The target is a STAS/SEC14 domain-containing protein from Cytophagales.

Target sequence: MIQFQNEFVTAELTNDSTAILLTWKGFIPSASYRDALDKSLEIAKKHKIKNWVSDIRLMKVLGIKDQEWAGTEWVTKAVSSGCYRKQGVIMSEDVFGQASAKNILISVQNQQIEIQNFTKLEEAKKWLS

Starting minibinder sequence: MPNFFLFTPAILEAPDGRRYDVHAITQRRGILALEMEREDYEELKRSGPVSVTVTTEDGIRLEAEIVDFFADDESRFAEVRVLRRLN

Folding the sequences together gives this model.
Amino acid sequence: MIQFQNEFVTAELTNDSTAILLTWKGFIPSASYRDALDKSLEIAKKHKIKNWVSDIRLMKVLGIKDQEWAGTEWVTKAVSSGCYRKQGVIMSEDVFGQASAKNILISVQNQQIEIQNFTKLEEAKKWLS
Amino acid sequence: MPNFFLFTPAILEAPDGRRYDVHAITQRRGILALEMEREDYEELKRSGPVSVTVTTEDGIRLEAEIVDFFADDESRFAEVRVLRRLN
């Protein structure tokens, strides 16, 4: 069920309402990116959700400052609220191998969060179940 | 939610010999986005080269072609298609 949508992102609950799915498209302006993540956290709080999927296959690159903000400030808020424990990231096969090593390192360094990359949405859904 | 693309510091060299400090981000196979400072971005966009050389800090030299520019208030990117590795 779609919770919000704009030209950059669709945020929806998965079929069993156990996860929030963010589908990103194009170049996301910094303000829109941060707003979407903050809105999605409010939705996760409302529905008591802690499992996330982000589909970035159609997304252009995200700027360095936004990645720093998301990985520090947003993650801190999301973990503190109990609404961010597992995240699947759906990415193209082109970049999959490079990104997987980084996600393993982040998971080891943060015992509260598991992040795993996939090339197919159904694999991520199975991993979250 | 962080995007986990690998960042590599790099130098973008235009055909006129000007060099720009960038951060290269793999967007998809054969496509890099090169994040730049605002002044450098505006200069590169205004001067209009198509062909560039990208040299990563680990010494990989790439011949590339600028295919787009995209930016907002916080970030500026030249998008390049990698044509070949030079070394």
């Amino acid at each position: 069920m779609i919770q919000f949508q704009n030209e950059f992102v669709t945020a929806e609950l998965t079929n069993d309402s156990t996860a929030i799915l963010l589908t990103w498209k194009g170049f996301i302006p910094s303000a829109s990116y941060r707003d979407a993540l903050d809105k999605s956290l409010e939705i996760a709080k409302k529905h008591k959700i802690k499992n996330w999927v982000s589909d970035i296959r159609l997304m252009k690159v995200l700027g360095i400052k936004d990645q720093e903000w998301a990985g520090t400030e947003w993650v801190t808020k999301a973990v503190s609220s109990g609404c961010y424990r597992k995240q699947g990231v759906i990415m193209s096969e082109d970049v999959f191998g490079q990104a997987s090593a980084k996600n393993i390192l982040i998971s080891v360094q943060n015992q509260q969060i598991e992040i795993q990359n996939f090339t197919k949405l159904e694999e991520a859904k199975k991993w979250l179940s | 939610m962080p995007n986990f693309f690998l960042f590599t510091p790099a130098i973008l060299e235009a055909p006129d010999g000007r060099r720009y400090d960038v951060h290269a981000i793999t967007q998809r196979r054969g496509i890099l986005a090169l994040e730049m400072e605002r002044e450098d971005y505006e200069e590169l966009k205004r001067s209009g080269p198509v062909s560039v050389t990208v040299t990563t800090e680990d010494g990989i030299r790439l011949e590339a072609e600028i295919v787009d520019f995209f930016a907002d208030d916080e970030s500026r990117f030249a998008e390049v298609r990698v044509l070949r590795r030079l070394n």

All structures and binding outcomes here are model predictions, not measurements.

The first mutant changes the binder's glutamate 79 to arginine, and predicted affinity falls. Glu79 sits on a strand and forms a salt bridge with target Lys60. Arginine reaches target Phe27 but puts a positive charge beside that lysine, so attraction probably turns into repulsion.

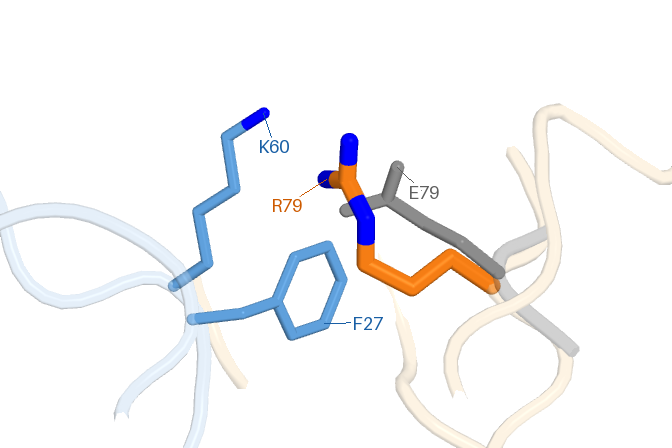
Glutamate 79 to arginine near target Phe27 and Lys60, with the old side chain gray, the new one orange and target residues blue. Only one of the repeated predictions is pictured each time, with dashes for its possible hydrogen bonds; the text follows the consensus of the predictions, so the two can differ.

Mutating arginine 28 to aspartate, on the binder's second strand, is computed to be unfavorable. Arg28 rests against target Asp94, whereas aspartate brings a like charge to it. The neighboring binder Arg29 also loses its salt bridge to Asp94, suggesting that this acidic spot prefers a positive partner.

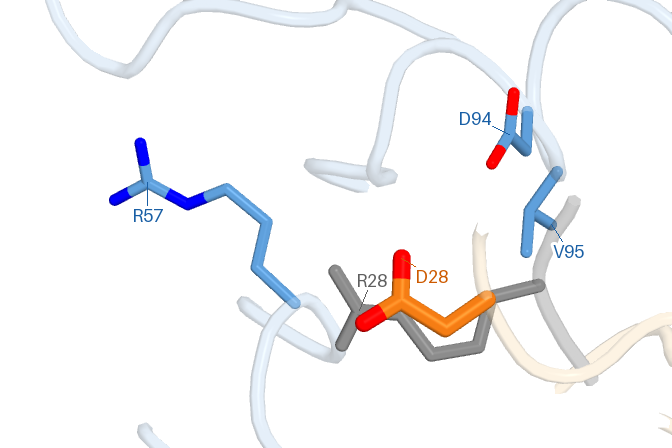
Arginine 28 to aspartate, with target Arg57, Asp94 and Val95.

Glutamate 35 to asparagine is predicted to be deleterious. From the binder's third strand, Glu35 lies against target Ile64 and hydrogen bonds to its backbone. Asparagine, shorter and uncharged, makes no lasting contact with the target and probably cannot span the gap.

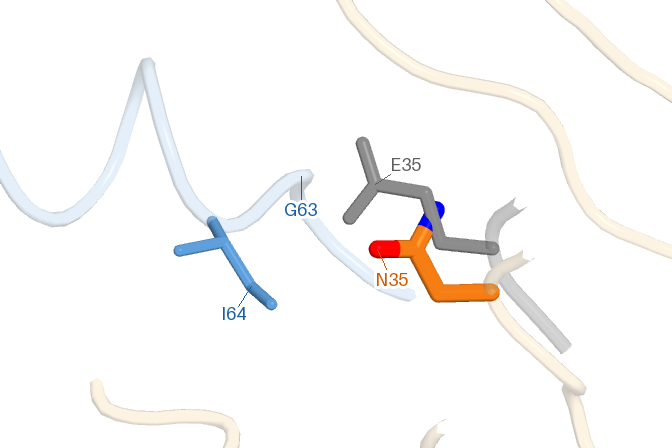
Glutamate 35 to asparagine, with target Gly63 and Ile64.

With phenylalanine 4 changed to glutamate in the binder's N-terminal loop, predicted affinity drops. Phe4 only grazes the target in this model, while Glu4 contacts target Val89 and hydrogen bonds through its backbone to target Gln67. The new contacts do not explain the decline, though a charge near hydrophobic residues may be costly.

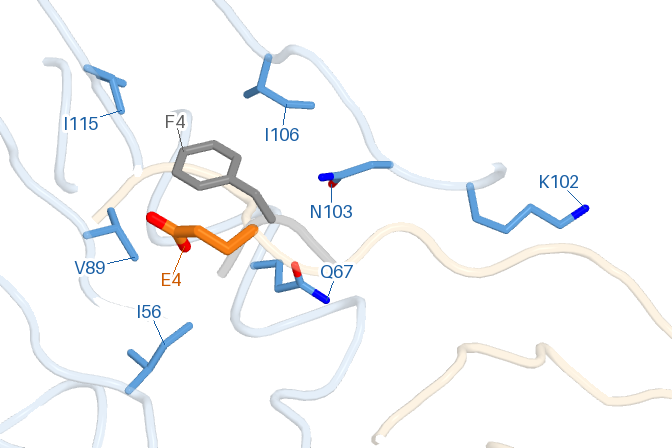
Phenylalanine 4 to glutamate, with target residues including Ile56, Gln67 and Val89.

Aspartate 72 to tryptophan, on the binder's fifth strand, is also computed to be unfavorable. Asp72 touches target Phe27 and Pro29 and hydrogen bonds to the backbone of target Ser30. Tryptophan keeps the nonpolar contacts but bonds to the backbone of target Ile28 instead, leaving Ser30 to binder Asp73. Its bulk may disturb the fit, since binder Phe77 loses contact with target Phe27.

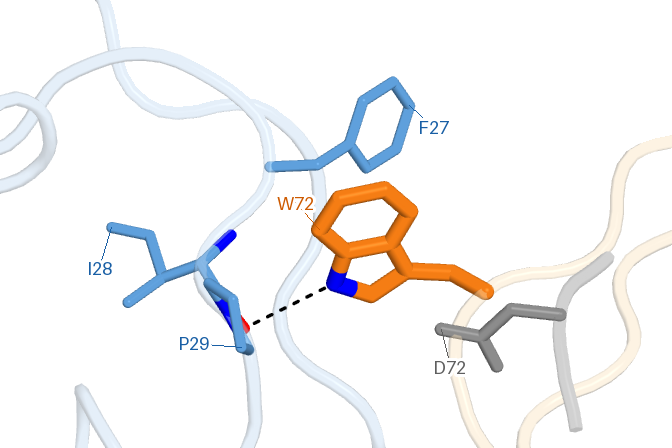
Aspartate 72 to tryptophan, with the old binder overlaid on the new pose, beside target Phe27, Ile28 and Pro29.

Glutamate 74 to arginine is predicted to be neutral. This binder loop residue leans on target Ser30. Arginine adds a hydrogen bond to that serine but also meets the like charge of target Arg34, and the effects may cancel. The starting design remains the parent sequence.

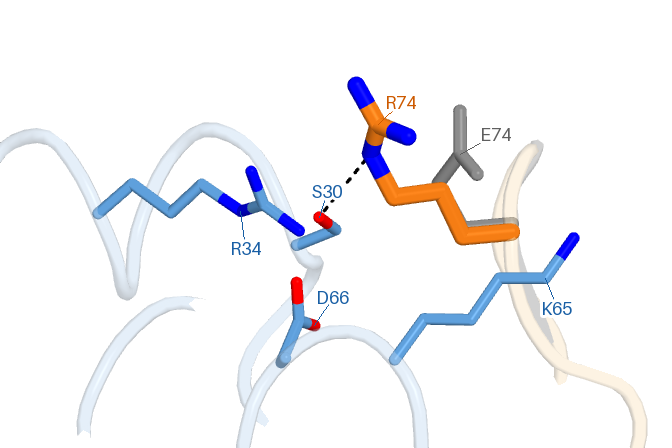
Glutamate 74 to arginine, with target Ser30, Arg34, Lys65 and Asp66.

Changing leucine 6 to aspartate in the N-terminal loop raises predicted affinity. Leu6 only brushes target Gln98, and Asp6 is just as loosely placed near target Lys102 and its neighbors. The benefit may be indirect: binder Met1 now reaches target Trp74, Pro2 reaches target Gln87, and Phe4 reaches target Ser54, as though the loop settles differently. This mutant becomes the parent sequence.

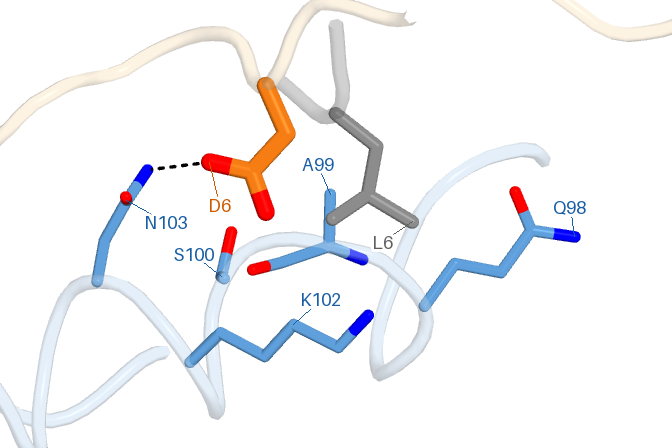
Leucine 6 to aspartate, with target Gln98, Ala99, Ser100, Lys102 and Asn103.

Alanine 71 to valine, on the binder's fifth strand, lowers predicted affinity. Both residues make only glancing contact with target Phe27, so the contacts offer little explanation. A branched side chain may fit this part of the binder less comfortably.

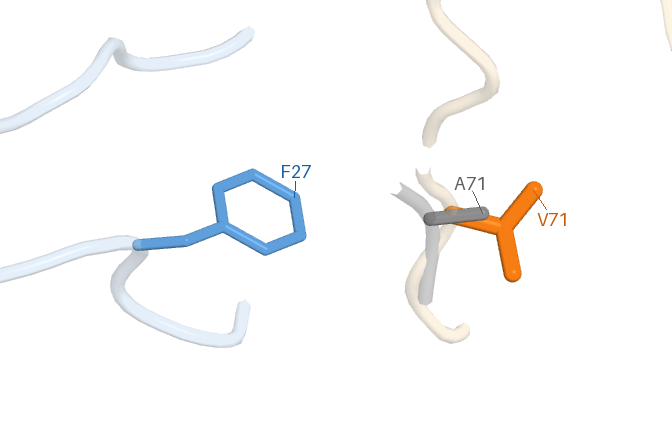
Alanine 71 to valine, with target Phe27.

For glutamate 35 to lysine, predicted affinity falls sharply. Lysine still touches target Ile64 but gives up the hydrogen bond to its backbone and the contact with target Gly63. A carboxylate can accept a hydrogen bond from a backbone NH and lysine's ammonium group cannot, which likely matters here.

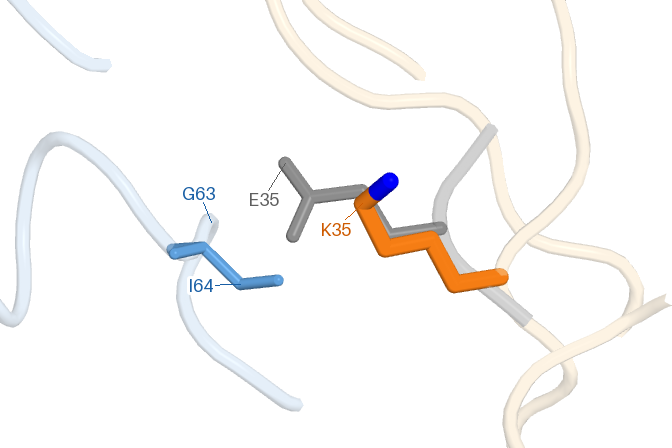
Glutamate 35 to lysine, with target Gly63 and Ile64.

Methionine 1 to valine is computed to be unfavorable. In the parent sequence, the binder's Met1 nestles among target Leu37, Trp52, Trp74 and Gln87. Valine keeps these partners and adds target Leu22, but the backbone hydrogen bond moves from target Ala70 to Tyr33, and binder Pro2 loses target Gln87 and Ile115. The shorter side chain may pull the loop out of position.

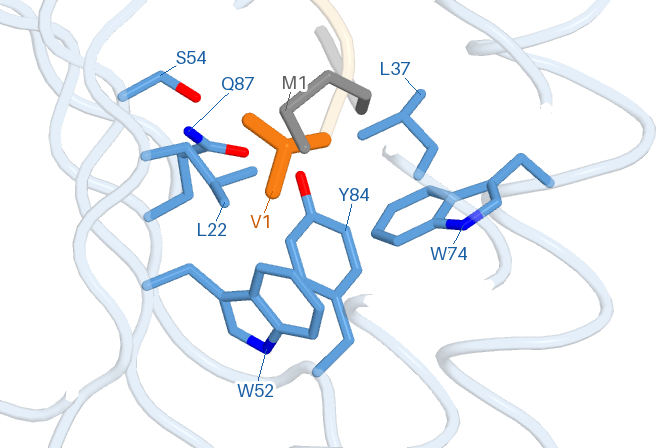
Methionine 1 to valine, with target residues including Leu22, Leu37, Trp52, Trp74 and Gln87.

Predicted affinity also falls with phenylalanine 4 to arginine. In the current parent sequence, Phe4 sits against target Trp24, Ser54, Ile56, Met59 and Val89, with its backbone bonded to target Gln67. Arginine loses that bond and merely skims the surface. Taken with the glutamate mutant, this suggests that a charge is a poor substitute for the ring on this largely hydrophobic patch.

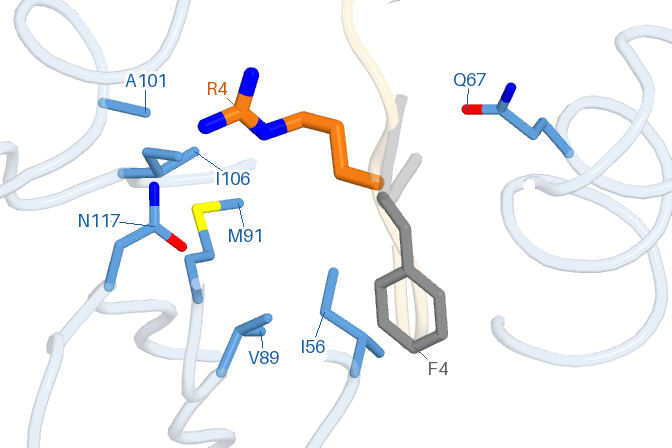
Phenylalanine 4 to arginine, with target residues including Ile56, Gln67, Val89 and Ile106.

Aspartate 68 to glutamate, on the binder's fifth strand, is predicted to be deleterious. Asp68 hardly reaches target Lys60, while the longer glutamate forms a salt bridge with it. That local gain does not account for the result, but the loss of contacts from binder Met1 to target Trp74 and from Pro2 to target Gln87 might.

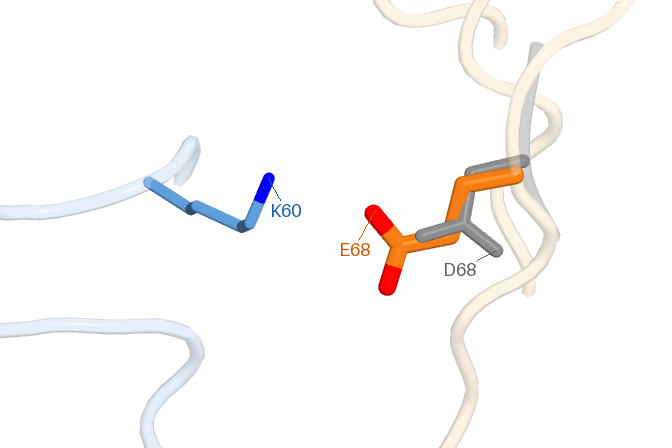
Aspartate 68 to glutamate, with target Lys60.

Glutamate 35 to tyrosine is computed to be strongly unfavorable. The ring lies against target Ile64 without bonding to its backbone, and binder Phe4 slips away from target Ser54 and Met59. Hydrophobic contact apparently cannot replace the carboxylate's hydrogen bond.

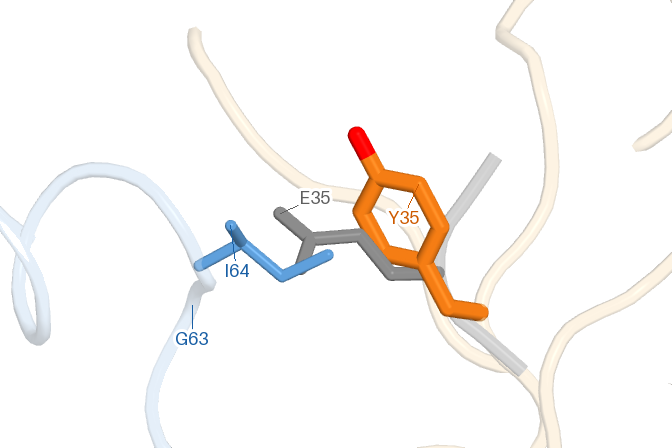
Glutamate 35 to tyrosine, with target Gly63 and Ile64.

Glutamate 35 to arginine brings a large fall in predicted affinity too. Arginine scarcely meets target Ile64, and although binder Ser75 picks up a bond to that residue's backbone, it does not compensate. Asparagine, lysine, tyrosine and arginine all lose Glu35's hydrogen bond, pointing to a need for both its reach and its acidic tip.

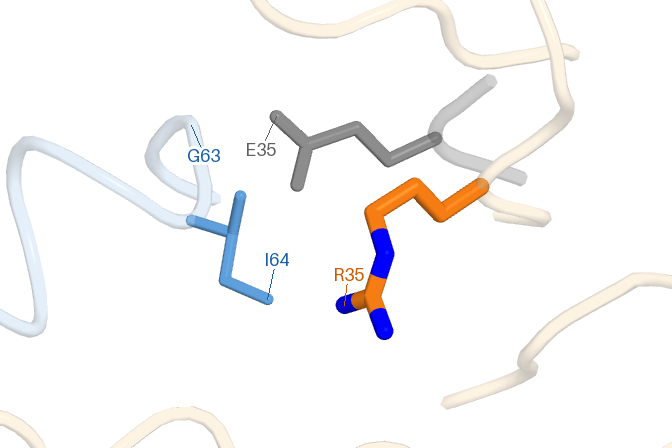
Glutamate 35 to arginine, with target Gly63 and Ile64.

When glutamate 74 becomes valine, predicted affinity rises. Valine keeps the contact with target Ser30 and adds target Lys65, while binder Phe77 gains target Gly63. A compact, uncharged residue may sit more easily than glutamate or arginine near the target's mixed charges. The mutation joins Asp6 in the parent sequence.

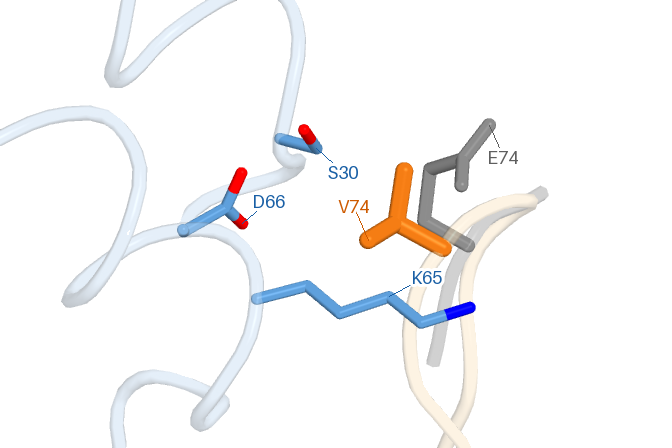
Glutamate 74 to valine, with target Ser30, Lys65 and Asp66.

Phenylalanine 5 to leucine, in the N-terminal loop, is predicted to be deleterious. Phe5 covers target Met59, Val61, Leu62 and Gln67, and its backbone hydrogen bonds to Gln67. Leucine makes only faint contacts, and binder Phe4 loses target Ser54 and Ile56. Being hydrophobic seems insufficient here without the ring's size and shape.

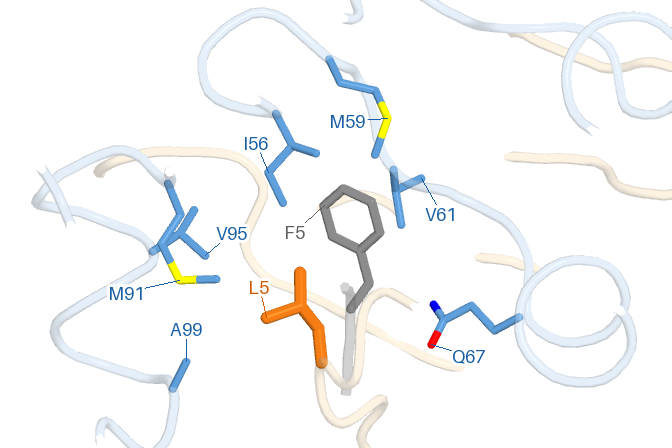
Phenylalanine 5 to leucine, with target residues including Ile56, Met59, Val61 and Gln67.

Aspartate 72 to isoleucine causes predicted affinity to fall steeply. Isoleucine still touches target Phe27 and Pro29 and removes a like charge near target Asp66, but its side chain cannot hydrogen bond to the backbone of target Ser30. That bond appears to outweigh the repulsion.

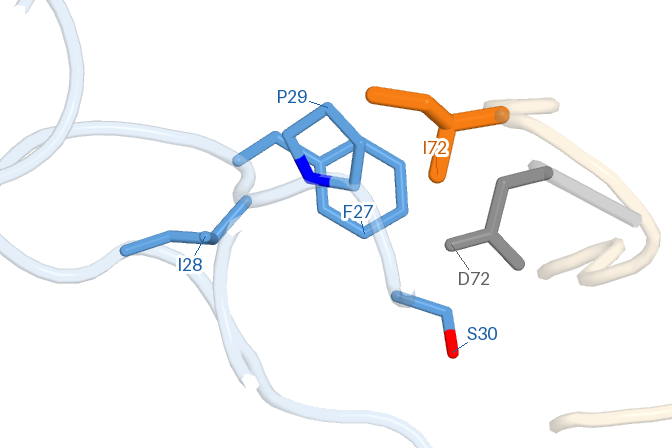
Aspartate 72 to isoleucine, with target Phe27, Ile28, Pro29 and Ser30.

Alanine 71 to glycine is computed to be favorable. Like alanine, glycine hardly touches target Phe27, and the changes lie elsewhere: binder Pro2 gains target Tyr84, Phe5 gains target Ile56, and Phe4 trades target Ser54 and Ile56 for Ile115. Given the valine result, less bulk or more backbone freedom may help, though the contacts cannot settle this. Gly71 is carried into the parent sequence.

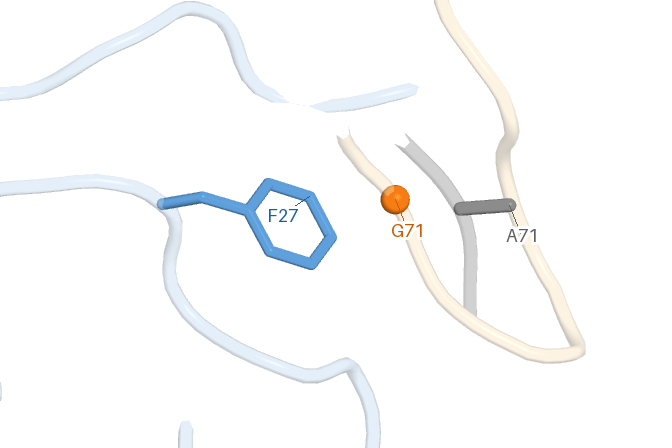
Alanine 71 to glycine, with target Phe27.

Aspartate 72 to asparagine is predicted to be strongly deleterious. Despite its similar size, asparagine bonds to the backbone of target Ile28 rather than Ser30. Tryptophan and isoleucine also give up this position's bond to Ser30, so the carboxylate seems to be what holds it in place.

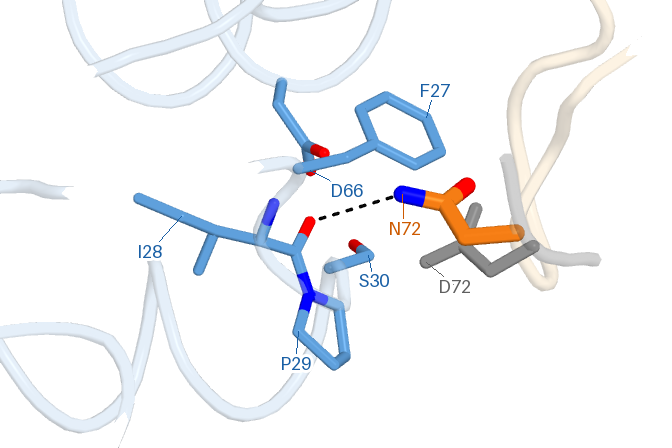
Aspartate 72 to asparagine, with target Phe27, Ile28, Pro29, Ser30 and Asp66.

The best design combines leucine 6 to aspartate, glutamate 74 to valine and alanine 71 to glycine. Its predicted binding is far better than the starting design's, and its interface is modelled with confidence.

Final sequence: MPNFFDFTPAILEAPDGRRYDVHAITQRRGILALEMEREDYEELKRSGPVSVTVTTEDGIRLEAEIVDFFGDDVSRFAEVRVLRRLN

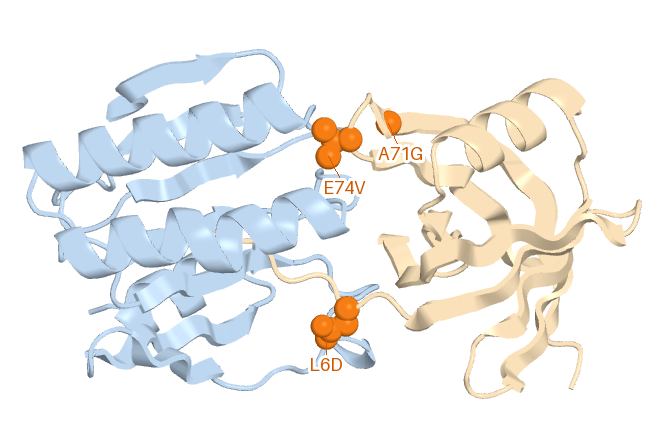
The final complex, with the target pale blue, the binder pale orange and side chains that differ from the start as orange spheres.

The predictions favor a binder that covers the target's hydrophobic surface around Phe27, Val61 and Ile64 and anchors that cover with acidic side chains. Binder Phe5, Phe7, Phe70 and Phe77 supply the rings, although of these only Phe5 is tested by mutation. Glu35 should bond to the target backbone at Ile64 and Asp72 to the backbone at Ser30, and no replacement tried matches either. Binder Glu79 suits target Lys60, and Arg28 suits target Asp94.

In the binder's N-terminal loop, the predictions prefer methionine at position 1, phenylalanine at 4 and 5, and aspartate over leucine at 6. They also prefer glycine at 71 and a small nonpolar residue such as valine at 74. They argue against like charges facing target Lys60 or Asp94, a charge at binder position 4, added bulk at 71, and assuming that a new salt bridge, such as the one from Glu68, must help.